Shaping a minibinder for a lipocalin-like protein

We begin with a helical minibinder of 63 residues that has no well-defined position on its target, a lipocalin-like domain-containing protein from a Saprospiraceae bacterium. All the structures and binding effects here are computed predictions, not measurements.

Target sequence: MKPFSFFLLLSLLALIACNKEDDTPEPSPGNCIVQYTYNGVETTDVVIACTYLDGTLNVGATGVDDSQIQIDPITAPGTFSSLNNDPMVFVAIKLDDGTQVFGVDVTVKVEKLTATESSGTFSGEFADFAGGMYTITGGKFEAAY

Starting design: NFEEEIEEIIEEAEEVLKKGGKSNKPFAEVLKIKVMLLKNSKSPKIRKRLFKSIKFLLKKAKQ

Structure prediction before any mutation:
Amino acid sequence: MKPFSFFLLLSLLALIACNKEDDTPEPSPGNCIVQYTYNGVETTDVVIACTYLDGTLNVGATGVDDSQIQIDPITAPGTFSSLNNDPMVFVAIKLDDGTQVFGVDVTVKVEKLTATESSGTFSGEFADFAGGMYTITGGKFEAAY
Amino acid sequence: NFEEEIEEIIEEAEEVLKKGGKSNKPFAEVLKIKVMLLKNSKSPKIRKRLFKSIKFLLKKAKQ
Repeated sequence: MKPFSFFLLLSLLALIACNKEDDTPEPSPGNCIVQYTYNGVETTDVVIACTYLDGTLNVGATGVDDSQIQIDPITAPGTFSSLNNDPMVFVAIKLDDGTQVFGVDVTVKVEKLTATESSGTFSGEFADFAGGMYTITGGKFEAAY
Repeated sequence: NFEEEIEEIIEEAEEVLKKGGKSNKPFAEVLKIKVMLLKNSKSPKIRKRLFKSIKFLLKKAKQ
């Protein structure tokens, strides 16, 4: 008579229900955005192209999107300046009135950088081709590639 | 003389843009935009910042 051993063995199988949540989120085409604040007004810009290829991060495409962030090269999260940078840092925004402005003293903080996505913040001074100067705050980007 | 340095760096940058050839196209576009901003800027603060930025890009191009 062995009533003791077969009653205890059944409890071990309950652990096999370890849920395989495949937490690999599918990339979303809509996760390609730039946000910023100018004159107290928040803007969200959905950009067409986000890429991370050969150590070059692009959020938005030159001549196509209203907003663009480029850092080249970048291999890890960090804080990057358009003035004293190594790597190159480029930021461009088209304001709601159609004014194209370019970063002249901008800091980009890349908080996340992986092979499939990145995110971060930016802020600083921008200029247009007519000598106008613009302060942008609350900059944020999210990029899936 | 800072204005002389500005004129010299613009000439150097324009020479790099003119040669073009092997240049990374996104690098060349960024350099061109910054040169145009510097040429059109009247603010001493912006001119100094653009000078530093262009100087850095030209240094990177020589590597």

Each step mutates the running best, which at first is the starting design. Mutated residues always belong to the binder, and the partners they touch belong to the target.

1. What happens if we make two mutations in helix 3, Lys52 to Glu and Lys60 to Met, where neither lysine has a defined partner? The pair is predicted to be damaging, so we keep the starting design. The binder becomes less positive but still finds no clear position, leaving no contacts to explain the loss.

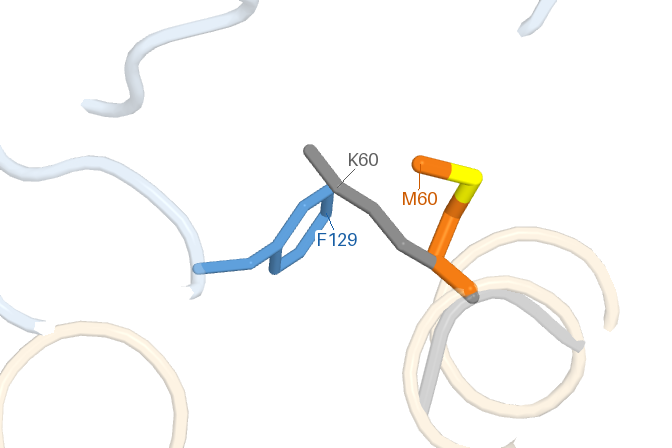
Lys60 to Met near target Phe129, with the old binder laid onto the new pose, the old side chain in gray, the new one in orange and the target in blue. These views use one predicted model apiece and draw its polar contacts as dashes; the discussion ignores those that don't recur across predictions.

2. How about Leu37 to Met in helix 2 with Ser41 to Asp in the following loop, again with no contacts to guide us? This variant is inferior by the score. A more flexible hydrophobic side chain and an added negative charge leave the placement uncertain, and the cause unclear.

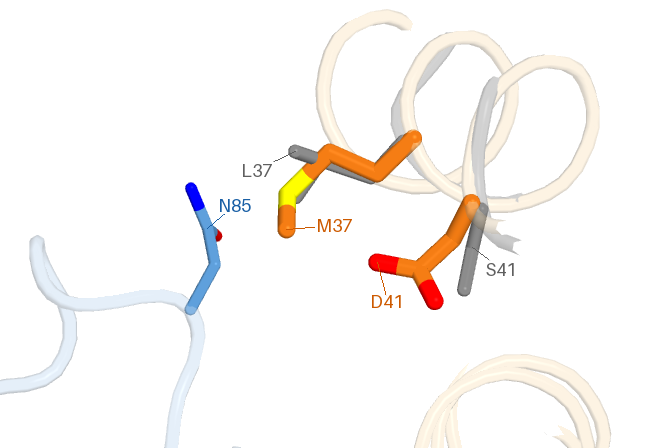
Leu37 to Met and Ser41 to Asp with target Asn85, the old binder overlaid on the new pose.

3. Ile33 in helix 2 and Ile46 in helix 3 also lack assigned partners, so what do you expect from Ile33 to Thr with Ile46 to Lys? We get a predicted loss, and the starting design stays. Both mutations give up hydrophobic surface, but without a reliable pose we cannot tie that to the interface.

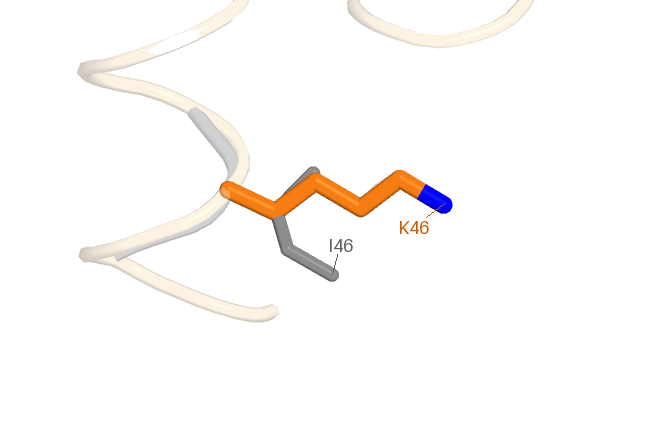
Ile46 to Lys, with the old binder laid onto the new pose and no target residue near enough to draw.

4. What follows from Met36 to Glu in helix 2 and Arg49 to Lys in helix 3, neither of which has a defined contact? The pair is predicted to strengthen binding and becomes the running best. The binder now settles with helices 2 and 3 against the target's strands and nearby loops. Glu36 rests on target Phe129, while Lys49 lies against target Leu83 and Asp105 and forms salt bridges with Asp105 and Glu125. Lysine plausibly suits this spot because its carbon chain can cover a leucine while its charged tip reaches the acids, but we cannot divide the credit between the mutations.

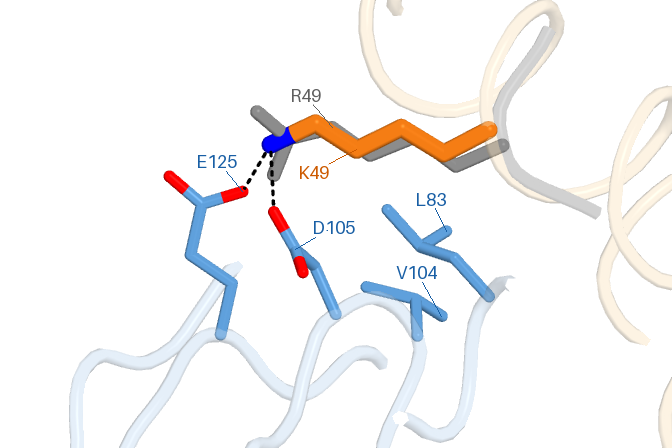
Arg49 to Lys among target Leu83, Val104, Asp105 and Glu125.

5. In helix 3, Leu50 now sits against target Val104, and Lys52 grazes target Leu83 and Asn84. What do Leu50 to Val and Lys52 to Leu do? They are predicted to weaken binding, and the pose becomes uncertain. Valine is shorter than leucine and less comfortable in a helix, so it may fail to reach Val104, although the other mutation could contribute.

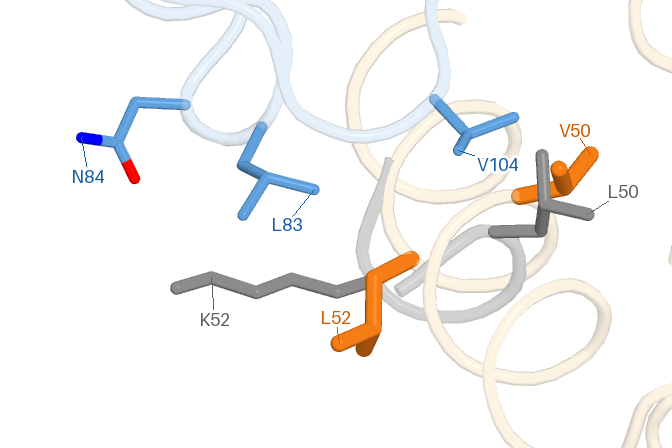
Leu50 to Val and Lys52 to Leu beside target Leu83, Asn84 and Val104.

6. Ser53, also in helix 3, hydrogen-bonds to the backbone of target Ser82 and to target Asn85. How does Ser53 to His fare? It gives a predicted loss, with no dependable placement. Serine's small hydroxyl probably lets the helix approach this target loop closely, where a histidine ring would struggle to make the same bonds.

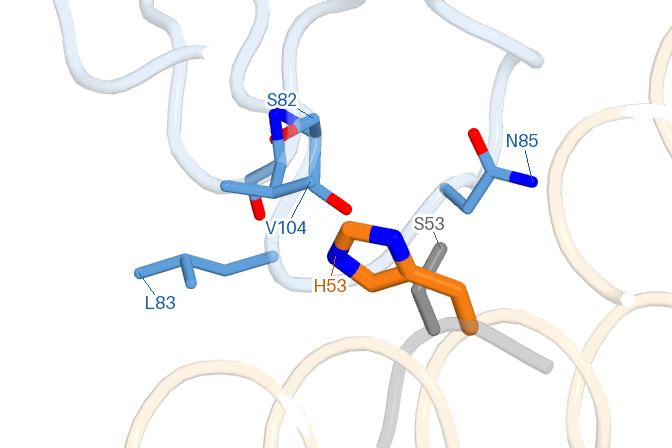
Ser53 to His near target Ser82, Leu83, Asn85 and Val104.

7. Val30 in helix 2 contacts target Met88 and Phe90. What if we combine Val30 to Phe with Ser53 to Tyr, at the serine bonded to the target loop? The predicted loss is large, and the binder no longer holds a clear position. Tyrosine may crowd the loop, as we suspect of histidine, and the phenylalanine may add crowding of its own.

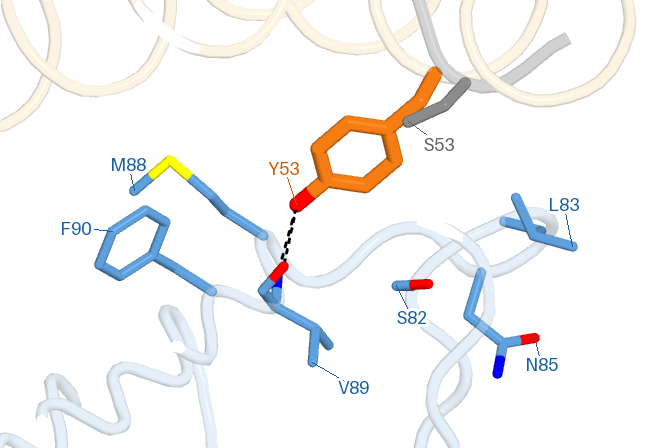
Ser53 to Tyr with target Ser82, Leu83, Asn85, Met88, Val89 and Phe90.

8. Leu37 in helix 2 nestles against target Phe102, Ala127, Asp128 and Phe129. What is the effect of Leu37 to Ala alone? It is predicted to be severely damaging, and no reliable pose remains. Alanine suits helices well, so the likely problem lies at the interface, where a methyl group cannot reproduce leucine's fit against the two aromatic rings.

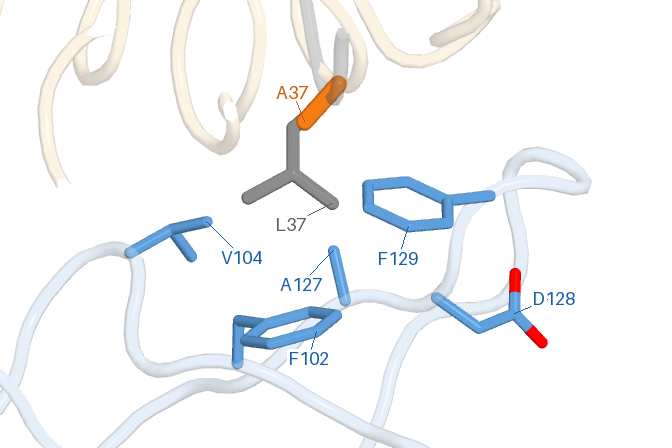
Leu37 to Ala, overlaid on the earlier pose, with target Phe102, Val104, Ala127, Asp128 and Phe129.

9. The binder's loop residue Ser43 brushes target Met133, and Leu57 in helix 3 leans on target Asn85. Where do Ser43 to Gln and Leu57 to Ser take us? The result is inferior by the score, and its placement is unresolved. Serine may leave Asn85 poorly covered, though we cannot separate that from the change in the binder's loop.

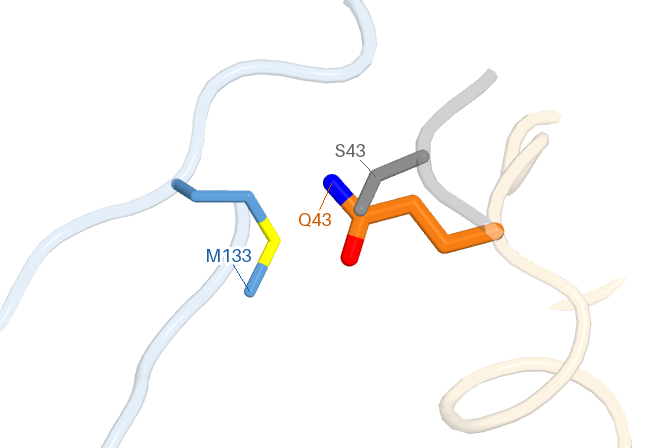
Ser43 to Gln beside target Met133.

10. Lys60, near the end of helix 3, forms a salt bridge with target Asp86. What comes of Lys60 to Leu together with Leu37 to Gly, at the Phe102 and Phe129 patch? Predicted binding weakens sharply, and the defined pose disappears. Glycine removes the packing side chain and tends to loosen a helix, while leucine cannot form the salt bridge. Either could matter, though step 8 suggests that the change at 37 might suffice.

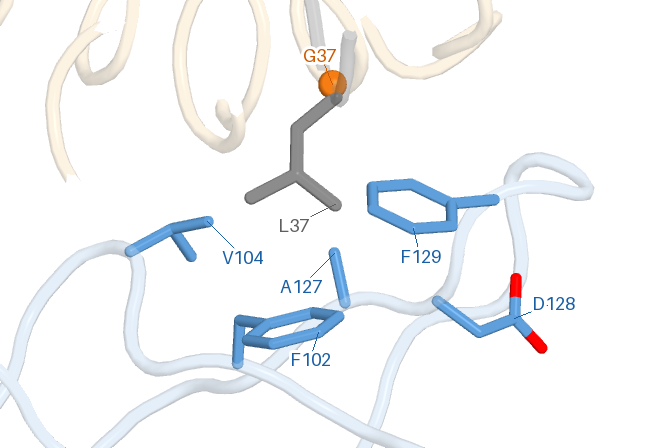
Leu37 to Gly, placed on the earlier pose, facing target Phe102, Val104, Ala127, Asp128 and Phe129.

11. The binder's loop residue Ser41 makes only glancing contact with target Gly131. What would you expect of Ser41 to Leu plus Leu50 to Ala, opposite target Val104? This pair is far inferior by the score and cannot be placed with confidence. Both variants that shorten Leu50 lose ground, which hints that reaching Val104 matters, but each carries a second mutation.

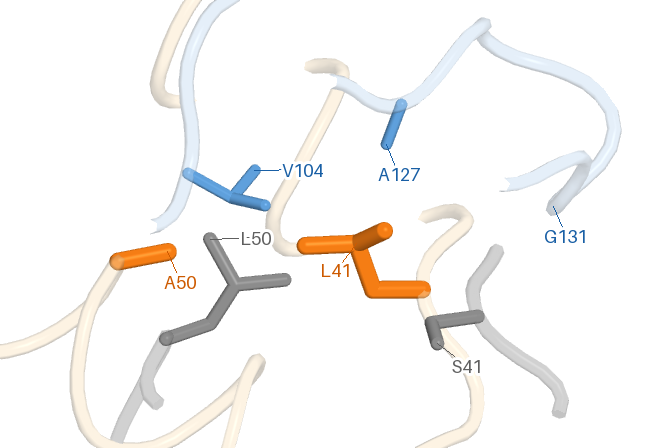
Ser41 to Leu and Leu50 to Ala with target Val104, Ala127 and Gly131.

12. How does the patch around target Phe102 and Phe129 respond to Leu37 to Tyr? The answer is a large predicted loss, with no settled pose. Aromatic rings can stack favorably, but here tyrosine's bulk or its polar hydroxyl probably fits poorly in the space that leucine occupies.

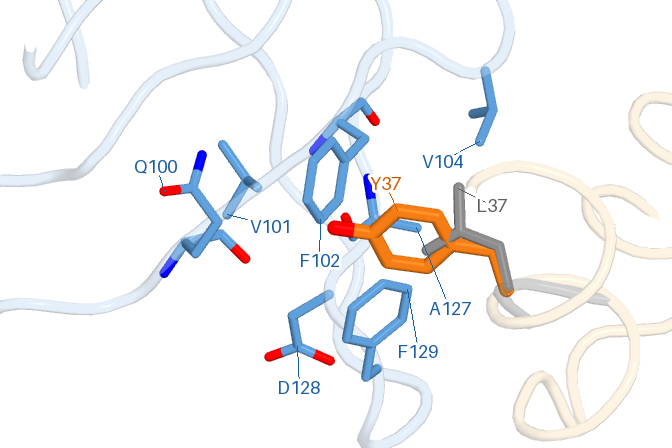
Leu37 to Tyr, superimposed on the earlier pose, with target residues including Gln100, Phe102, Ala127 and Phe129.

13. And what of Leu37 to Phe, which offers the same patch a ring without a hydroxyl? This too is predicted to weaken binding greatly, leaving the placement in doubt. The hydroxyl alone therefore seems an unlikely explanation. A flat, rigid ring apparently cannot stand in for leucine's branched shape.

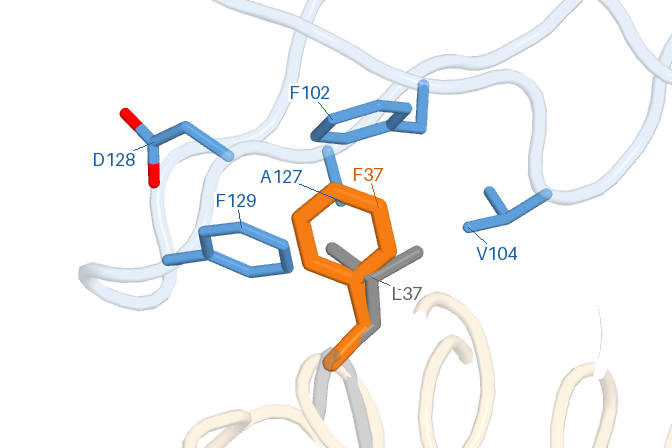
Leu37 to Phe, laid onto the earlier pose, beside target Phe102, Val104, Ala127, Asp128 and Phe129.

14. Glu36 and Leu37 both touch target Phe129. What happens with Glu36 to Leu and Leu37 to Trp? The combination is predicted to be highly damaging, and again we have no trustworthy pose. The effect at 36 is not isolated, but tryptophan fits the pattern at 37, where both smaller and bulkier side chains seem to spoil a close fit. The running best is still the design from step 4.

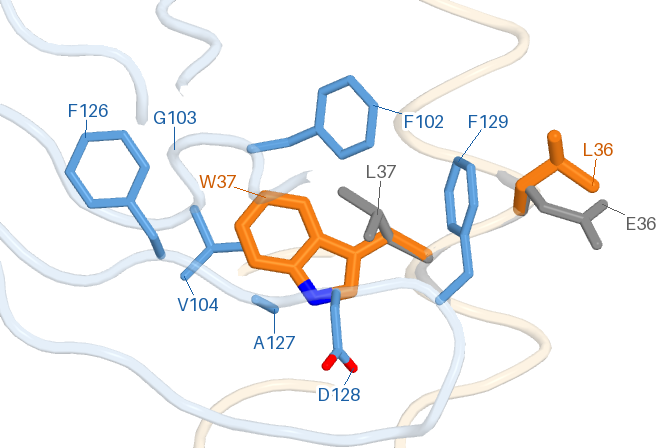
Glu36 to Leu and Leu37 to Trp, overlaid on the earlier pose, with target residues including Phe102, Phe126 and Phe129.

15. Pro26, early in helix 2, lightly touches target Gln70 and Met88, while Lys45 in helix 3 has no consistent partner. How do Pro26 to Gln and Lys45 to Asp fare? They are predicted to be advantageous, and both are carried forward. Gln26 lies against Gln70 and hydrogen-bonds to it, whereas Asp45 makes no lasting contact. Glutamine's amide supplies a bond that proline's ring cannot, which is a plausible reason, though the charge reversal at 45 could help indirectly.

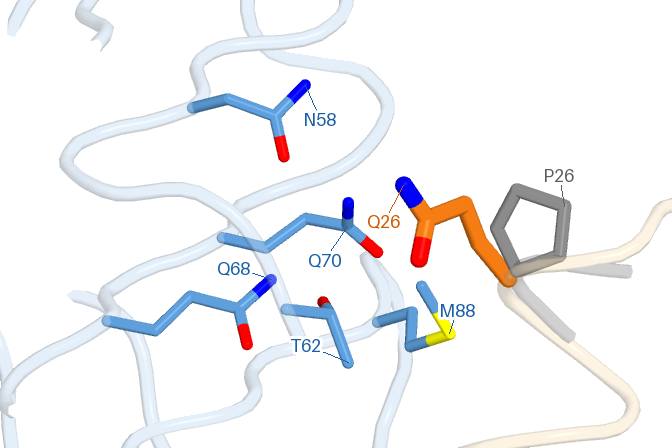
Pro26 to Gln near target Asn58, Thr62, Gln68, Gln70 and Met88.

16. Phe56 in helix 3 rests against target Asn84. What does Phe56 to Asn do? It brings a large predicted gain and gives us a new running best. Asn56 keeps the contact with Asn84 and adds a hydrogen bond to the backbone of target Leu83. Nearby, binder Lys52 now presses against Leu83, and binder Ser53 gains a backbone hydrogen bond to target Asn85. This single mutation earns the credit, probably because a compact amide complements the loop's exposed polar groups and lets the helix sit closer.

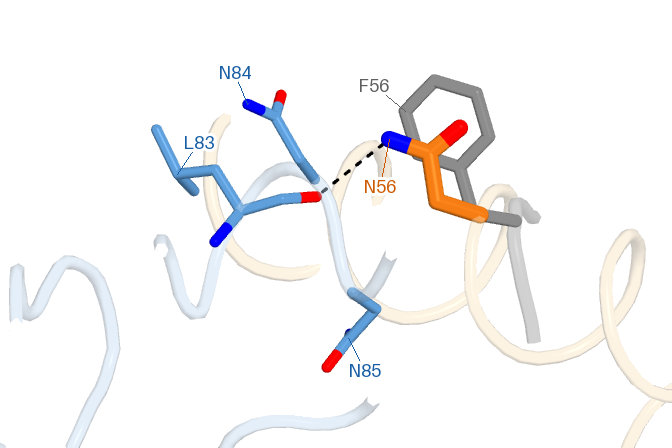
Phe56 to Asn alongside target Leu83, Asn84 and Asn85.

17. With Ser53 bonded to target Ser82 and Asn85, and Leu57 against target Asn85 and Met88, what follows from Ser53 to Arg and Leu57 to Lys? The variant is far inferior by the score and loses its defined position. Long, charged side chains probably disrupt the close bonding and packing along this loop, though their separate effects are unknown.

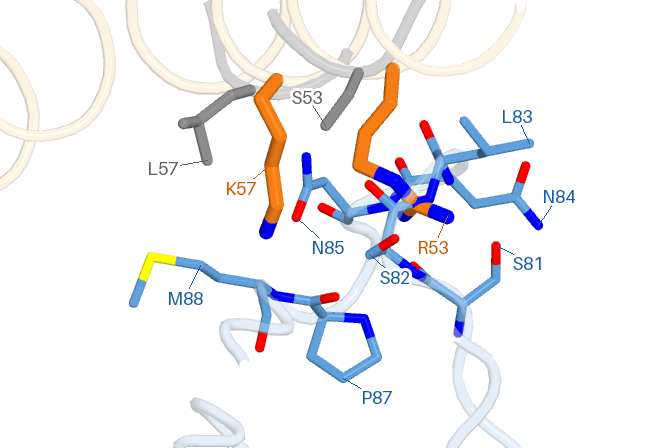
Ser53 to Arg and Leu57 to Lys, laid onto the earlier pose, with target Ser81 through Asn85, Pro87 and Met88.

18. In helix 3, Lys52 lies against target Leu83, while Lys59 has no regular partner. What about Lys52 to Ile with Lys59 to Glu? The pair is predicted to be tolerated, with essentially no change, so the running best stays. Ile52 only skims Leu83, and Glu59 finds no steady contact, suggesting that neither lysine is central to this interface.

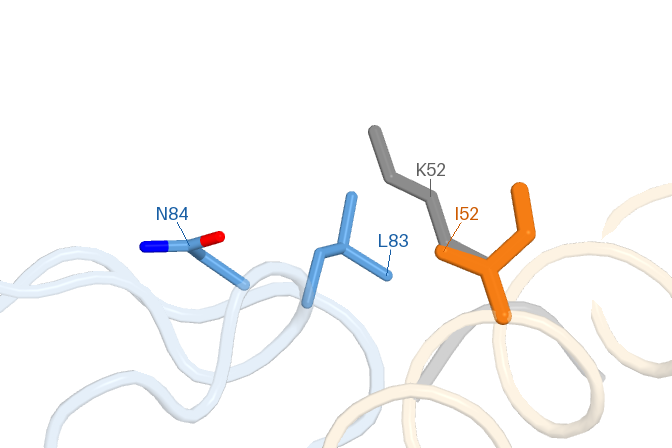
Lys52 to Ile next to target Leu83 and Asn84.

The overall best is the design from step 16, which carries Pro26 to Gln, Met36 to Glu, Lys45 to Asp, Arg49 to Lys and Phe56 to Asn. It is far superior to the start by the score, and its interface is confidently predicted.

Final design: NFEEEIEEIIEEAEEVLKKGGKSNKQFAEVLKIKVELLKNSKSPDIRKKLFKSIKNLLKKAKQ

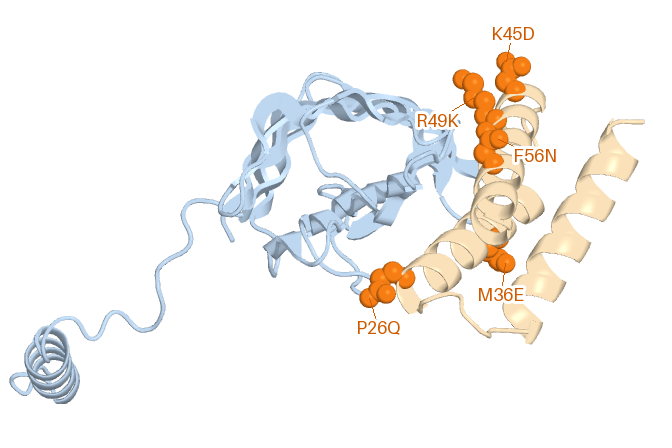
The whole final complex, with the target in pale blue, the binder in pale orange and the side chains that differ from the start as orange spheres.

So what does this target want from a binder? On helix 2, the predictions favor moderately sized aliphatic side chains over the target's hydrophobic surface: Val30 on Met88 and Phe90, Ile33 on Phe90, Phe102 and Phe129, and Leu37 against Phe102 and Phe129. The evidence is strongest for leucine at 37. Polar binder residues border this patch, with Gln26 on target Gln70, Glu29 on Thr62, and Glu36 and Asn40 on Phe129.

On helix 3, the favored design places Ile46 and Leu50 against target Val104, and Leu57 against Asn85 and Met88. Its Lys49 pairs with target Asp105 and Glu125, and its Lys60 with Asp86, although none of these positions is tested alone. Single mutations do support small hydrogen-bonding side chains, Ser53 and Asn56, along the target loop from Ser82 to Asn85.

The predictions argue against shrinking Leu37 or making it aromatic, against bulky side chains at binder positions 53 and 56, and, more tentatively, against shortening Leu50 or making Leu57 polar. They favor closely fitted hydrophobic side chains over the strands and compact polar ones where the loop offers its backbone.